Interviewer: A binder must pay for stripping water from polar groups while fitting the nonpolar surface between them. How does that play out on this FHA domain-containing protein from Pseudomonadota?

The target sequence is: MTLKRITLQLARNPGITEGDARIGYFIVAPLTGDGHLDVDTWREHKKECRVTRFHPDPDEHATGLLTHRGNQWKFHYDDEDEGDDEAGYRLGDHVFKEGEYITVASHGETPLTYRITDISDV

The starting 84-residue minibinder is: QSEAEREIRRFLRELLAYLEREAEEDDGFAEGIKGNISSLLGDPVFDFEELGAELRMIRDFMEEDPELRAAFQRSLDRAEALLQ

The predicted pose of the binder on its target:
């Protein structure tokens, strides 16, 4: 079993002094032995690598796929235009480990930082 | 490589060192910026879209941190000008 379920929760950001555990993502993705996103394994399991965005406002919920193109990792949501894609900032360079932080950008807005709060086997 | 890229790299290194000294361990946005800068500095040549996005994040951080702004606003203005 090589797929992990990764939980991201909104961390402190400008204007969001306490973060918000109710806002974030579940990502199903393969990790290498040293904790990086595994492009080769992802390519073999594309349809299983799903992303769920969660939020207190139900209009902000979305589900879709973790995608990789041109060295970029993106969240491509079902039934939405590519303009609604979100991008992990240089996500391939980050080690995925509980307590580490990553950045996600939406719709040309300023990116926000999330904390990795859980990594579990799928 | 270019003088502009060398100036921007120097700014990013100085900012990273400052954040490593001054930012609180649980400041999630500062931790995110530190990780992003470290990742950018690992590349031999900048991707200008990724660099621009990071400079925008840094500017938003400065607007809520007067000490950081006082120390780095001119350097950030210069880095943004060089990117344009």
């Amino acid at each position: 079993m090589t797929l992990k379920r990764i939980t991201l929760q909104l961390a402190r950001n400008p204007g969001i002094t306490e973060g918000d555990a109710r806002i974030g993502y579940f990502i199903v993705a393969p990790l290498t032995g040293d904790g990086h996103l595994d492009v080769d394994t992802w390519r073999e399991h594309k349809k299983e690598c799903r992303v769920t965005r969660f939020h207190p406002d139900p209009d902000e919920h979305a589900t879709g796929l973790l995608t990789h193109r041109g060295n970029q990792w993106k969240f491509h949501y079902d039934d939405e235009d590519e303009g609604d894609d979100e991008a992990g900032y240089r996500l391939g360079d980050h080690v995925f480990k509980e307590g580490e932080y990553i950045t996600v950008a939406s719709h040309g807005e300023t990116p926000l930082t999330y904390r990795i709060t859980d990594i579990s086997d799928v | 490589q270019s003088e502009a890229e060398r100036e921007i790299r120097r700014f990013l290194r100085e900012l990273l060192a400052y954040l490593e000294r001054e930012a609180e361990e649980d400041d999630g946005f500062a931790e995110g910026i530190k990780g992003n800068i470290s990742s950018l500095l690992g590349d031999p040549v900048f991707d200008f879209e990724e660099l621009g996005a990071e400079l925008r994040m840094i500017r938003d951080f400065m607007e809520e941190d007067p000490e950081l702004r006082a120390a780095f606003q001119r350097s950030l203005d210069r880095a943004e000008a060089l990117l344009q």

Designer: The site mixes strands and loops, with charged side chains close to tyrosines and prolines, so both shape and polarity need matching. Every structure and outcome here is a computed prediction, not a measurement.

Interviewer: Does p.Met57Trp in the binder push affinity up or down?

Designer: Down, by prediction. Met57, on the binder's third helix, rests against target Thr103 and Pro111. With tryptophan there is no reliable pose, perhaps because its rigid rings cannot fit where a flexible chain does. The starting design remains the current lead.

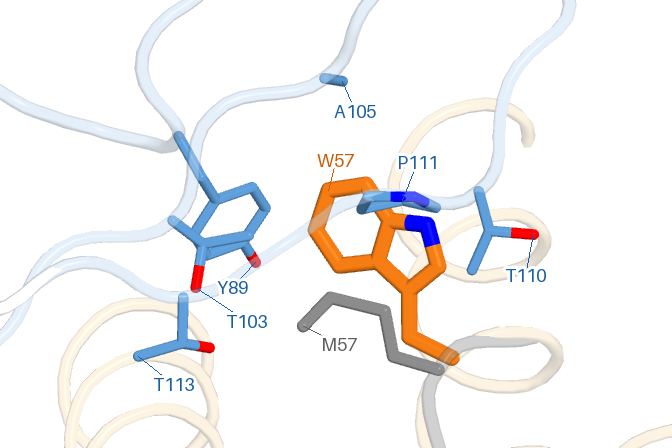
p.Met57Trp near target Thr103 and Pro111, with the old side chain gray, the new orange and target residues blue. Only one of the repeated predictions is pictured each time, with dashes for its possible hydrogen bonds; the text counts only contacts that most of the models share.

Interviewer: Briefly, how does p.Glu50Asp with p.Asp60Ala change binding?

Designer: It boosts predicted binding. On helix 3, the shorter Asp50 keeps the backbone hydrogen bond to target Tyr89 and the salt bridge to Arg90. Binder Ala60 settles against target Pro14, which aspartate only grazed. Removing charge beside that nonpolar ring may help, though neither substitution is tested alone. Both carry forward.

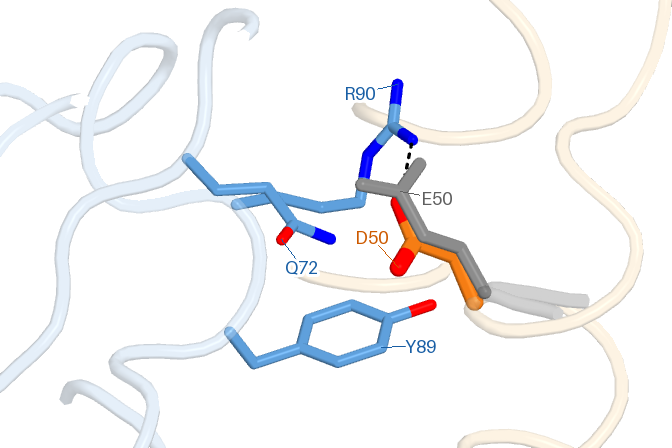
p.Glu50Asp beside target Gln72, Tyr89 and Arg90.

Interviewer: Is p.Ala53Leu a favourable change?

Designer: Yes, strongly favourable in the model. Alanine on helix 3 touches only target Tyr89, whereas leucine also reaches Pro111, probably filling a hydrophobic gap between them. This becomes the current lead.

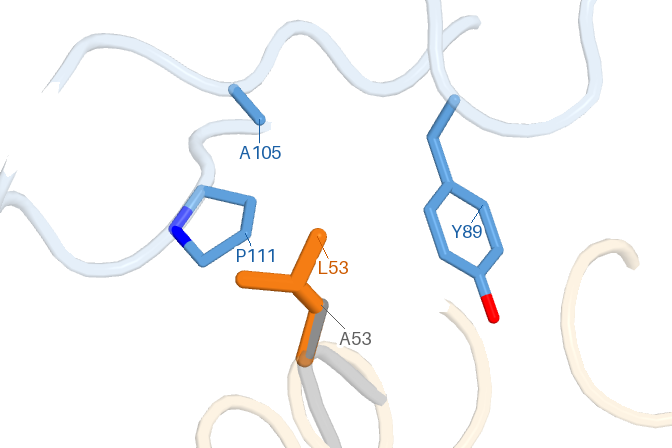
p.Ala53Leu among target Tyr89, Ala105 and Pro111.

Interviewer: Does p.Gly32Thr cost us anything?

Designer: Yes, some predicted binding. Glycine on helix 2 hardly meets the target. Threonine contacts target Thr113 and packing grows elsewhere, but binder Phe29 loses its backbone hydrogen bond to target Arg12, and binder Glu31 leaves target Tyr101. The branched side chain may shift the helix. Glycine stays.

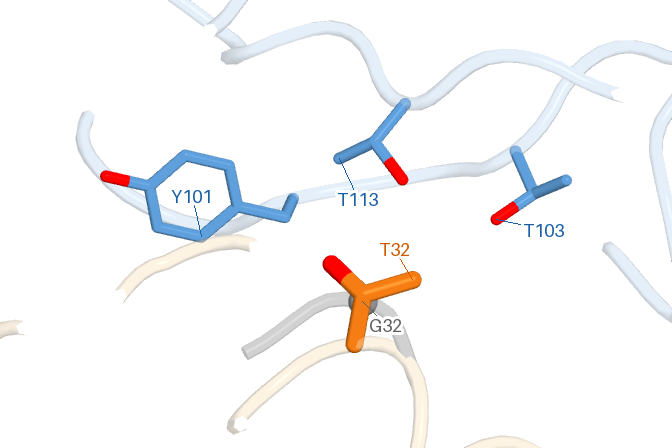
p.Gly32Thr facing target Tyr101, Thr103 and Thr113.

Interviewer: Suppose p.Asn36Trp is introduced. What happens?

Designer: Binding is expected to weaken sharply. Asn36 on helix 2 lies against target Tyr89 and hydrogen-bonds to Thr103. Tryptophan yields no dependable complex, suggesting this spot suits a compact polar group. Asparagine stays.

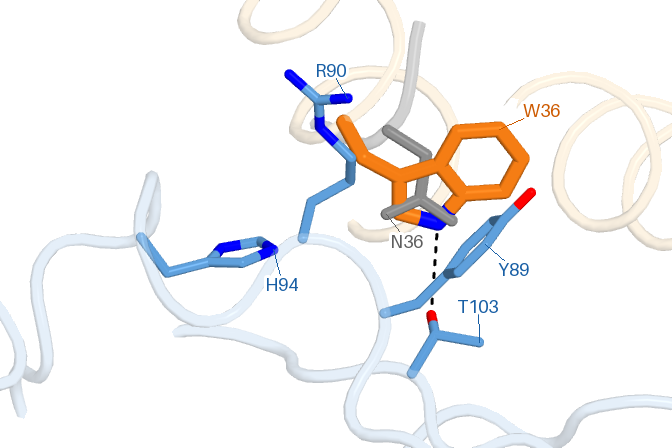
p.Asn36Trp near target Tyr89 and Thr103.

Interviewer: What follows from p.Asp27Glu, p.Gly28Pro, p.Asp50Leu and p.Leu53Lys together?

Designer: Decline, predicted to be steep. No trustworthy pose emerges, so I can only infer why. Leu50 cannot keep the salt bridge to target Arg90, and Lys53 brings charge to a hydrophobic contact. Glu27 and Pro28 might also disturb the binder's salt bridge to target Arg12. None is kept.

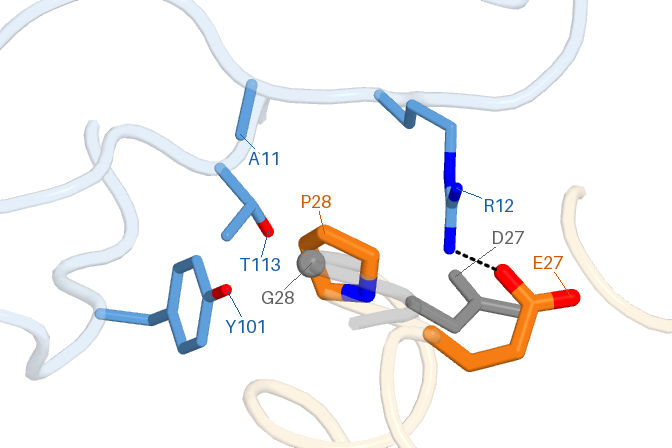
p.Gly28Pro and p.Asp27Glu near target Ala11 and Arg12.

Interviewer: Do p.Gly28Phe, p.Phe29Asp, p.Gly32Trp and p.Asn36Leu move affinity up or down?

Designer: Far down in the prediction, with no convincing placement. Helix 2 gives up the ring lying on target Asn13 and Pro14 and the amide bonding to target Thr103, while both glycines become bulky. Any of these could be responsible, and the current lead stands.

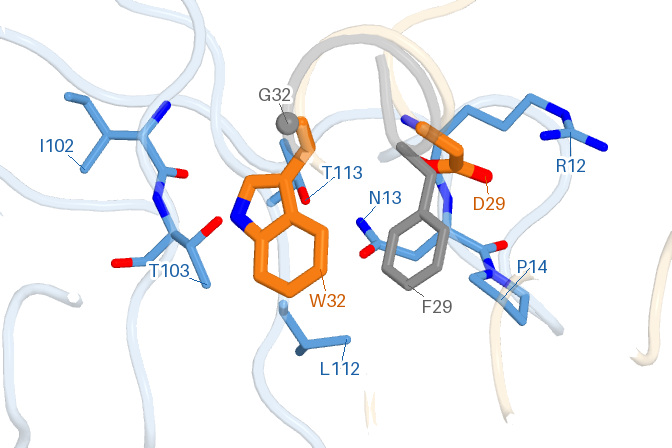
p.Phe29Asp and p.Gly32Trp laid onto the earlier pose, near target Pro14 and Thr113.

Interviewer: How do p.Gly32Ile, p.Glu54Tyr, p.Arg56Ile and p.Met57Thr change binding?

Designer: They severely erode modelled binding, leaving the pose uncertain. Ile56 cannot reproduce arginine's hydrogen bond to the backbone of target Glu109, Thr57 may fall short of target Pro111, and Ile32 may crowd the interface. Binder position 54 had little contact to lose. The variant is dropped.

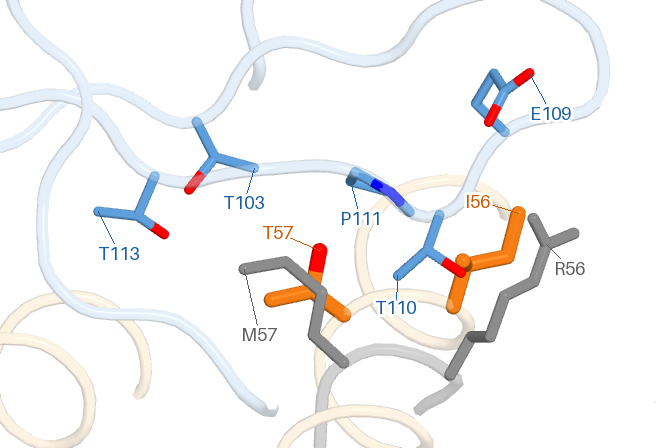
p.Met57Thr and p.Arg56Ile near target Glu109, Thr110 and Pro111.

Interviewer: Is p.Leu53Phe with p.Ala60Lys favourable?

Designer: No, it is predicted to be very unfavourable. Phe53 adds contacts with target Thr103 and Ala105, but Lys60 trades target Pro14 for Thr110, and binder Asp27 loses its salt bridge to target Arg12. Touching more residues need not mean fitting better. Leu53 and Ala60 remain.

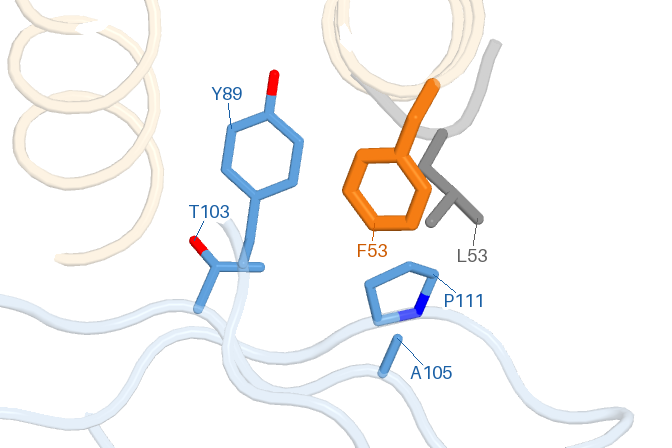
p.Leu53Phe among target Tyr89, Thr103, Ala105 and Pro111.

Interviewer: Is there any cost to p.Ser39Arg?

Designer: Yes, a large loss of predicted binding. Ser39 on helix 2 hydrogen-bonds to target Arg90 and Asp93. Arginine instead lies along target Asp93 and His94, bonding to the latter, while binder Leu40, Asp50 and Ala60 each lose an interaction. A long cation beside target Arg90 plausibly unseats the binder, so serine stays.

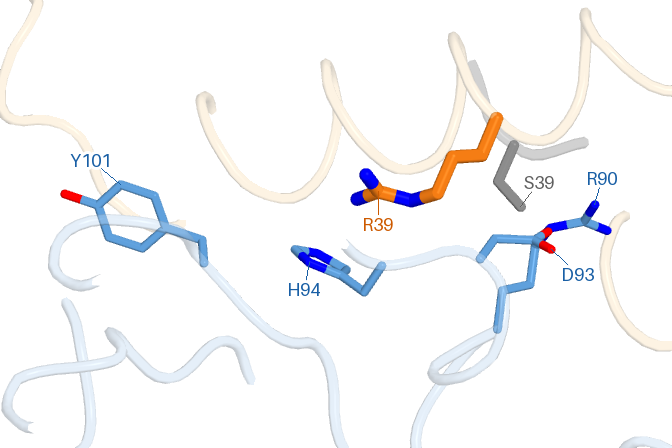
p.Ser39Arg beside target Arg90, Asp93 and His94.

Interviewer: Suppose the binder carries p.Glu25Leu, p.Gly28Val, p.Asn36Tyr and p.Leu53Phe. What then?

Designer: Binding is expected to weaken greatly, and no pose is credible. Binder positions 25 and 28 had little or no contact, but 36 and 53 both adjoin target Tyr89, where added rings may compete for room. The current lead is unchanged.

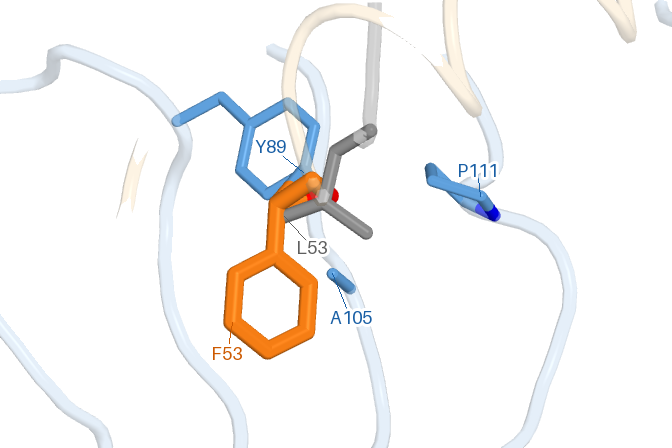
p.Leu53Phe near target Tyr89, Ala105 and Pro111.

Interviewer: Which way do p.Gly28Arg, p.Glu31Arg, p.Glu49Ile and p.Glu64Thr push affinity?

Designer: Sharply down, as computed. In the current lead, Glu31 meets target Tyr101, while Glu64 touches target Pro14 and hydrogen-bonds to the Gly15 backbone. The variant has no reliable pose. Losing those glutamates or adding positive charge near target Arg12 could explain that. Nothing carries forward.

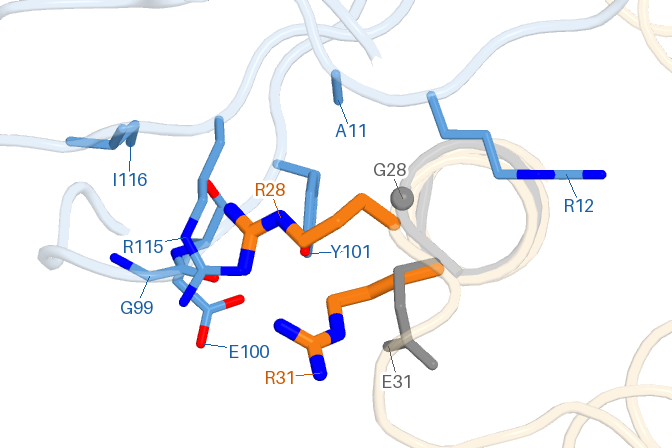
p.Gly28Arg and p.Glu31Arg laid onto the earlier pose, near target Arg12 and Tyr101.

Interviewer: What does p.Arg56Met with p.Phe61Tyr do?

Designer: It boosts modelled binding. On helix 3, position 56 exchanges a hydrogen bond to the target's Glu109 backbone for packing against Thr110, perhaps sparing the cost of desolvating a charge. Binder residue 61 only skims target Pro14 either way. The credit cannot be divided, and both join the current lead.

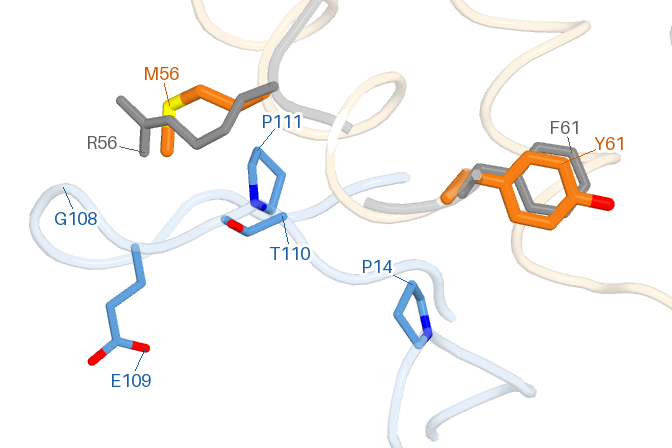
p.Arg56Met and p.Phe61Tyr near target Pro14, Glu109 and Thr110.

Interviewer: Would you call p.Glu31Tyr favourable?

Designer: About neutral, by prediction. Either side chain on helix 2 leans on target Tyr101. Binder Asp26 gains a salt bridge to target Arg12 without evident benefit, so Glu31 stays.

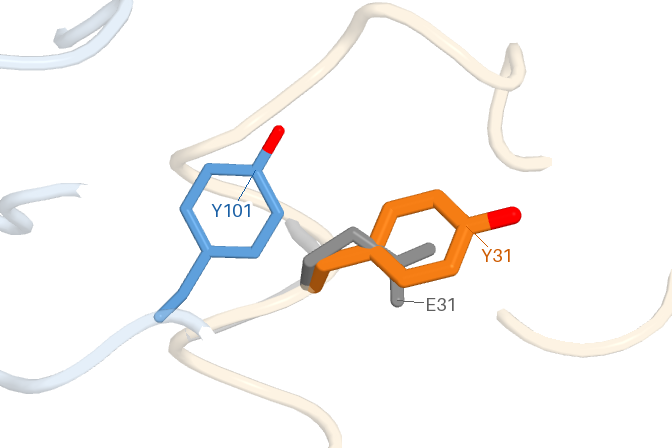
p.Glu31Tyr beside target Tyr101.

Interviewer: Do p.Phe29Val, p.Glu31Gln, p.Asp43Glu and p.Met57Phe cost anything?

Designer: Yes, much of the predicted binding. Val29 lacks the backbone hydrogen bond to target Arg12, and Gln31 scarcely reaches target Tyr101. Binder Glu43 still pairs with target Arg90, and Phe57 keeps methionine's partners, so the contacts hardly explain so large a drop. The variant is set aside.

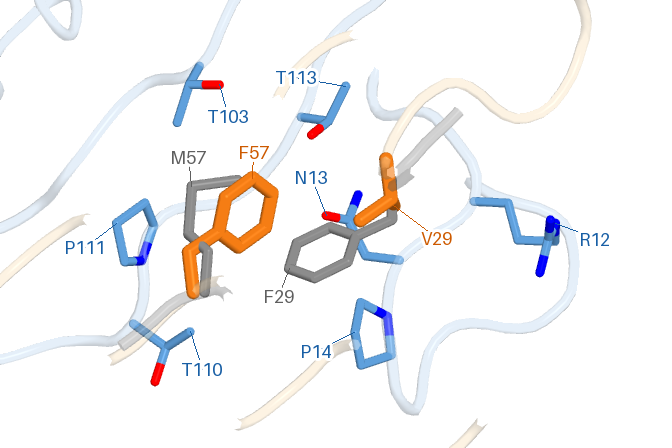
p.Met57Phe and p.Phe29Val near target Pro14, Thr103 and Pro111.

Interviewer: Suppose p.Phe29Tyr, p.Gly32Ala, p.Phe46Leu and p.Gln73Glu come in. What happens?

Designer: Binding is expected to improve. Tyr29 loses the backbone bond to target Arg12 but keeps Asn13 and Pro14 and adds Thr113. Binder Ala32 also meets that threonine, so the pair may cover this patch more snugly. Binder Leu46, in a loop, and Glu73, on helix 4, make no lasting target contact. All four enter the current lead.

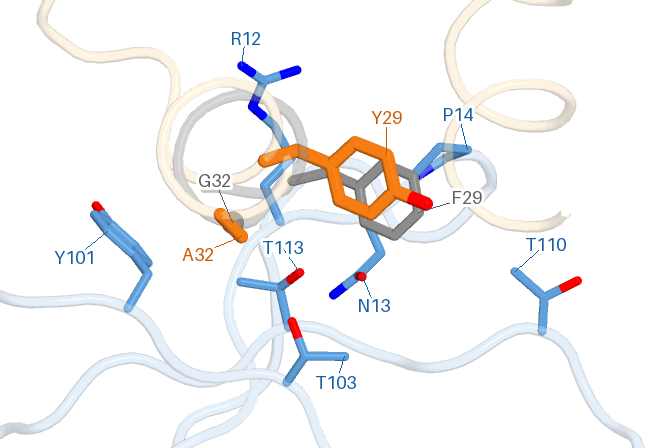
p.Phe29Tyr and p.Gly32Ala near target Asn13, Pro14 and Thr113.

Interviewer: A verdict on the effect of p.Tyr29Phe?

Designer: Decline, in the model. This reversal isolates the hydroxyl and supports keeping Tyr29. Both rings contact target Asn13, Pro14 and Thr113, so the contacts leave the preference unexplained.

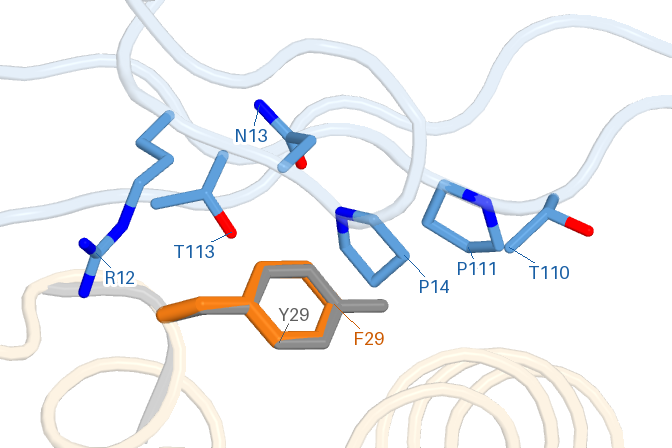
p.Tyr29Phe beside target Asn13, Pro14 and Thr113.

Interviewer: And a verdict on p.Leu15Ala with p.Glu25Pro?

Designer: Decline, again predicted. Neither binder position, on helix 1 and in a loop respectively, steadily touches the target before or after. Yet binder Tyr29 loses target Thr113, perhaps because the fold supporting it shifts. Neither substitution is kept.

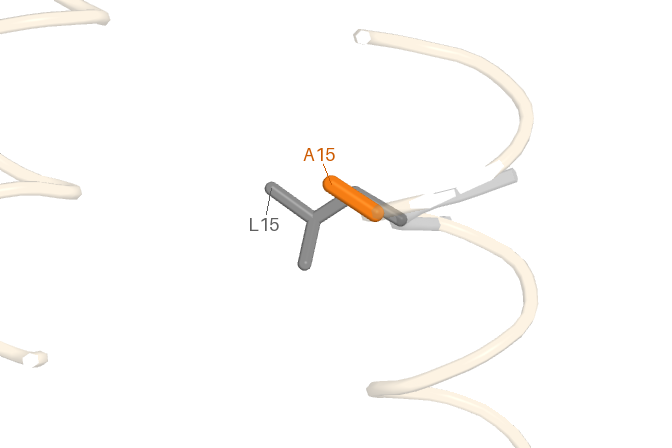
p.Leu15Ala, with no target residue close enough to draw.

Interviewer: Which design comes out best overall?

Designer: The current lead, with a confidently modelled interface and far better predicted binding than the start. It carries p.Phe29Tyr, p.Gly32Ala, p.Phe46Leu, p.Glu50Asp, p.Ala53Leu, p.Arg56Met, p.Asp60Ala, p.Phe61Tyr and p.Gln73Glu.

Its sequence is: QSEAEREIRRFLRELLAYLEREAEEDDGYAEAIKGNISSLLGDPVLDFEDLGLELMMIRAYMEEDPELRAAFERSLDRAEALLQ

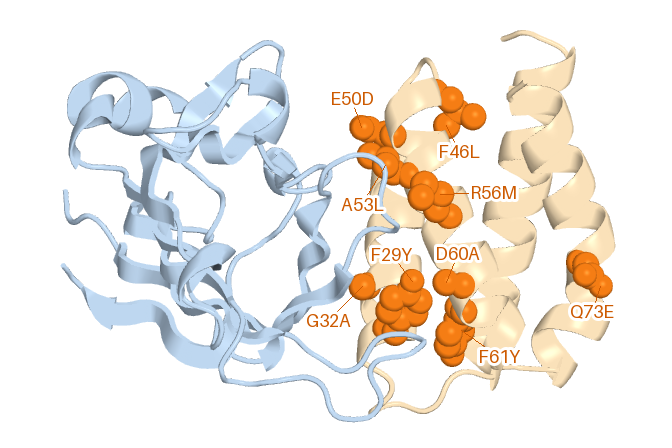
The final complex, with the target pale blue, the binder pale orange and side chains changed from the start as orange spheres.

Interviewer: So what does this target want from a binder?

Designer: The predictions favour nonpolar side chains of moderate size on helix 3. The clearest case is Leu53, against target Tyr89, Ala105 and Pro111. Binder Met56 and Met57 extend that surface, with little Ala60 against target Pro14. On helix 2, they favour tyrosine at 29 and a small residue at 32, both facing target Thr113.

They also favour keeping the polar partners: binder Asn36 with target Thr103, binder Ser39 with target Arg90 and Asp93, and binder Glu64 with the target's Gly15 backbone. Acids at binder 43 and 50 meet target Arg90, and another at 27 meets target Arg12.

They argue against tryptophan at binder 36 or 57, threonine at 32 and arginine at 39. Less certainly, since those substitutions come in groups, they discourage replacing Gly28, putting a ring or charge at 53, or disturbing the fold behind the interface.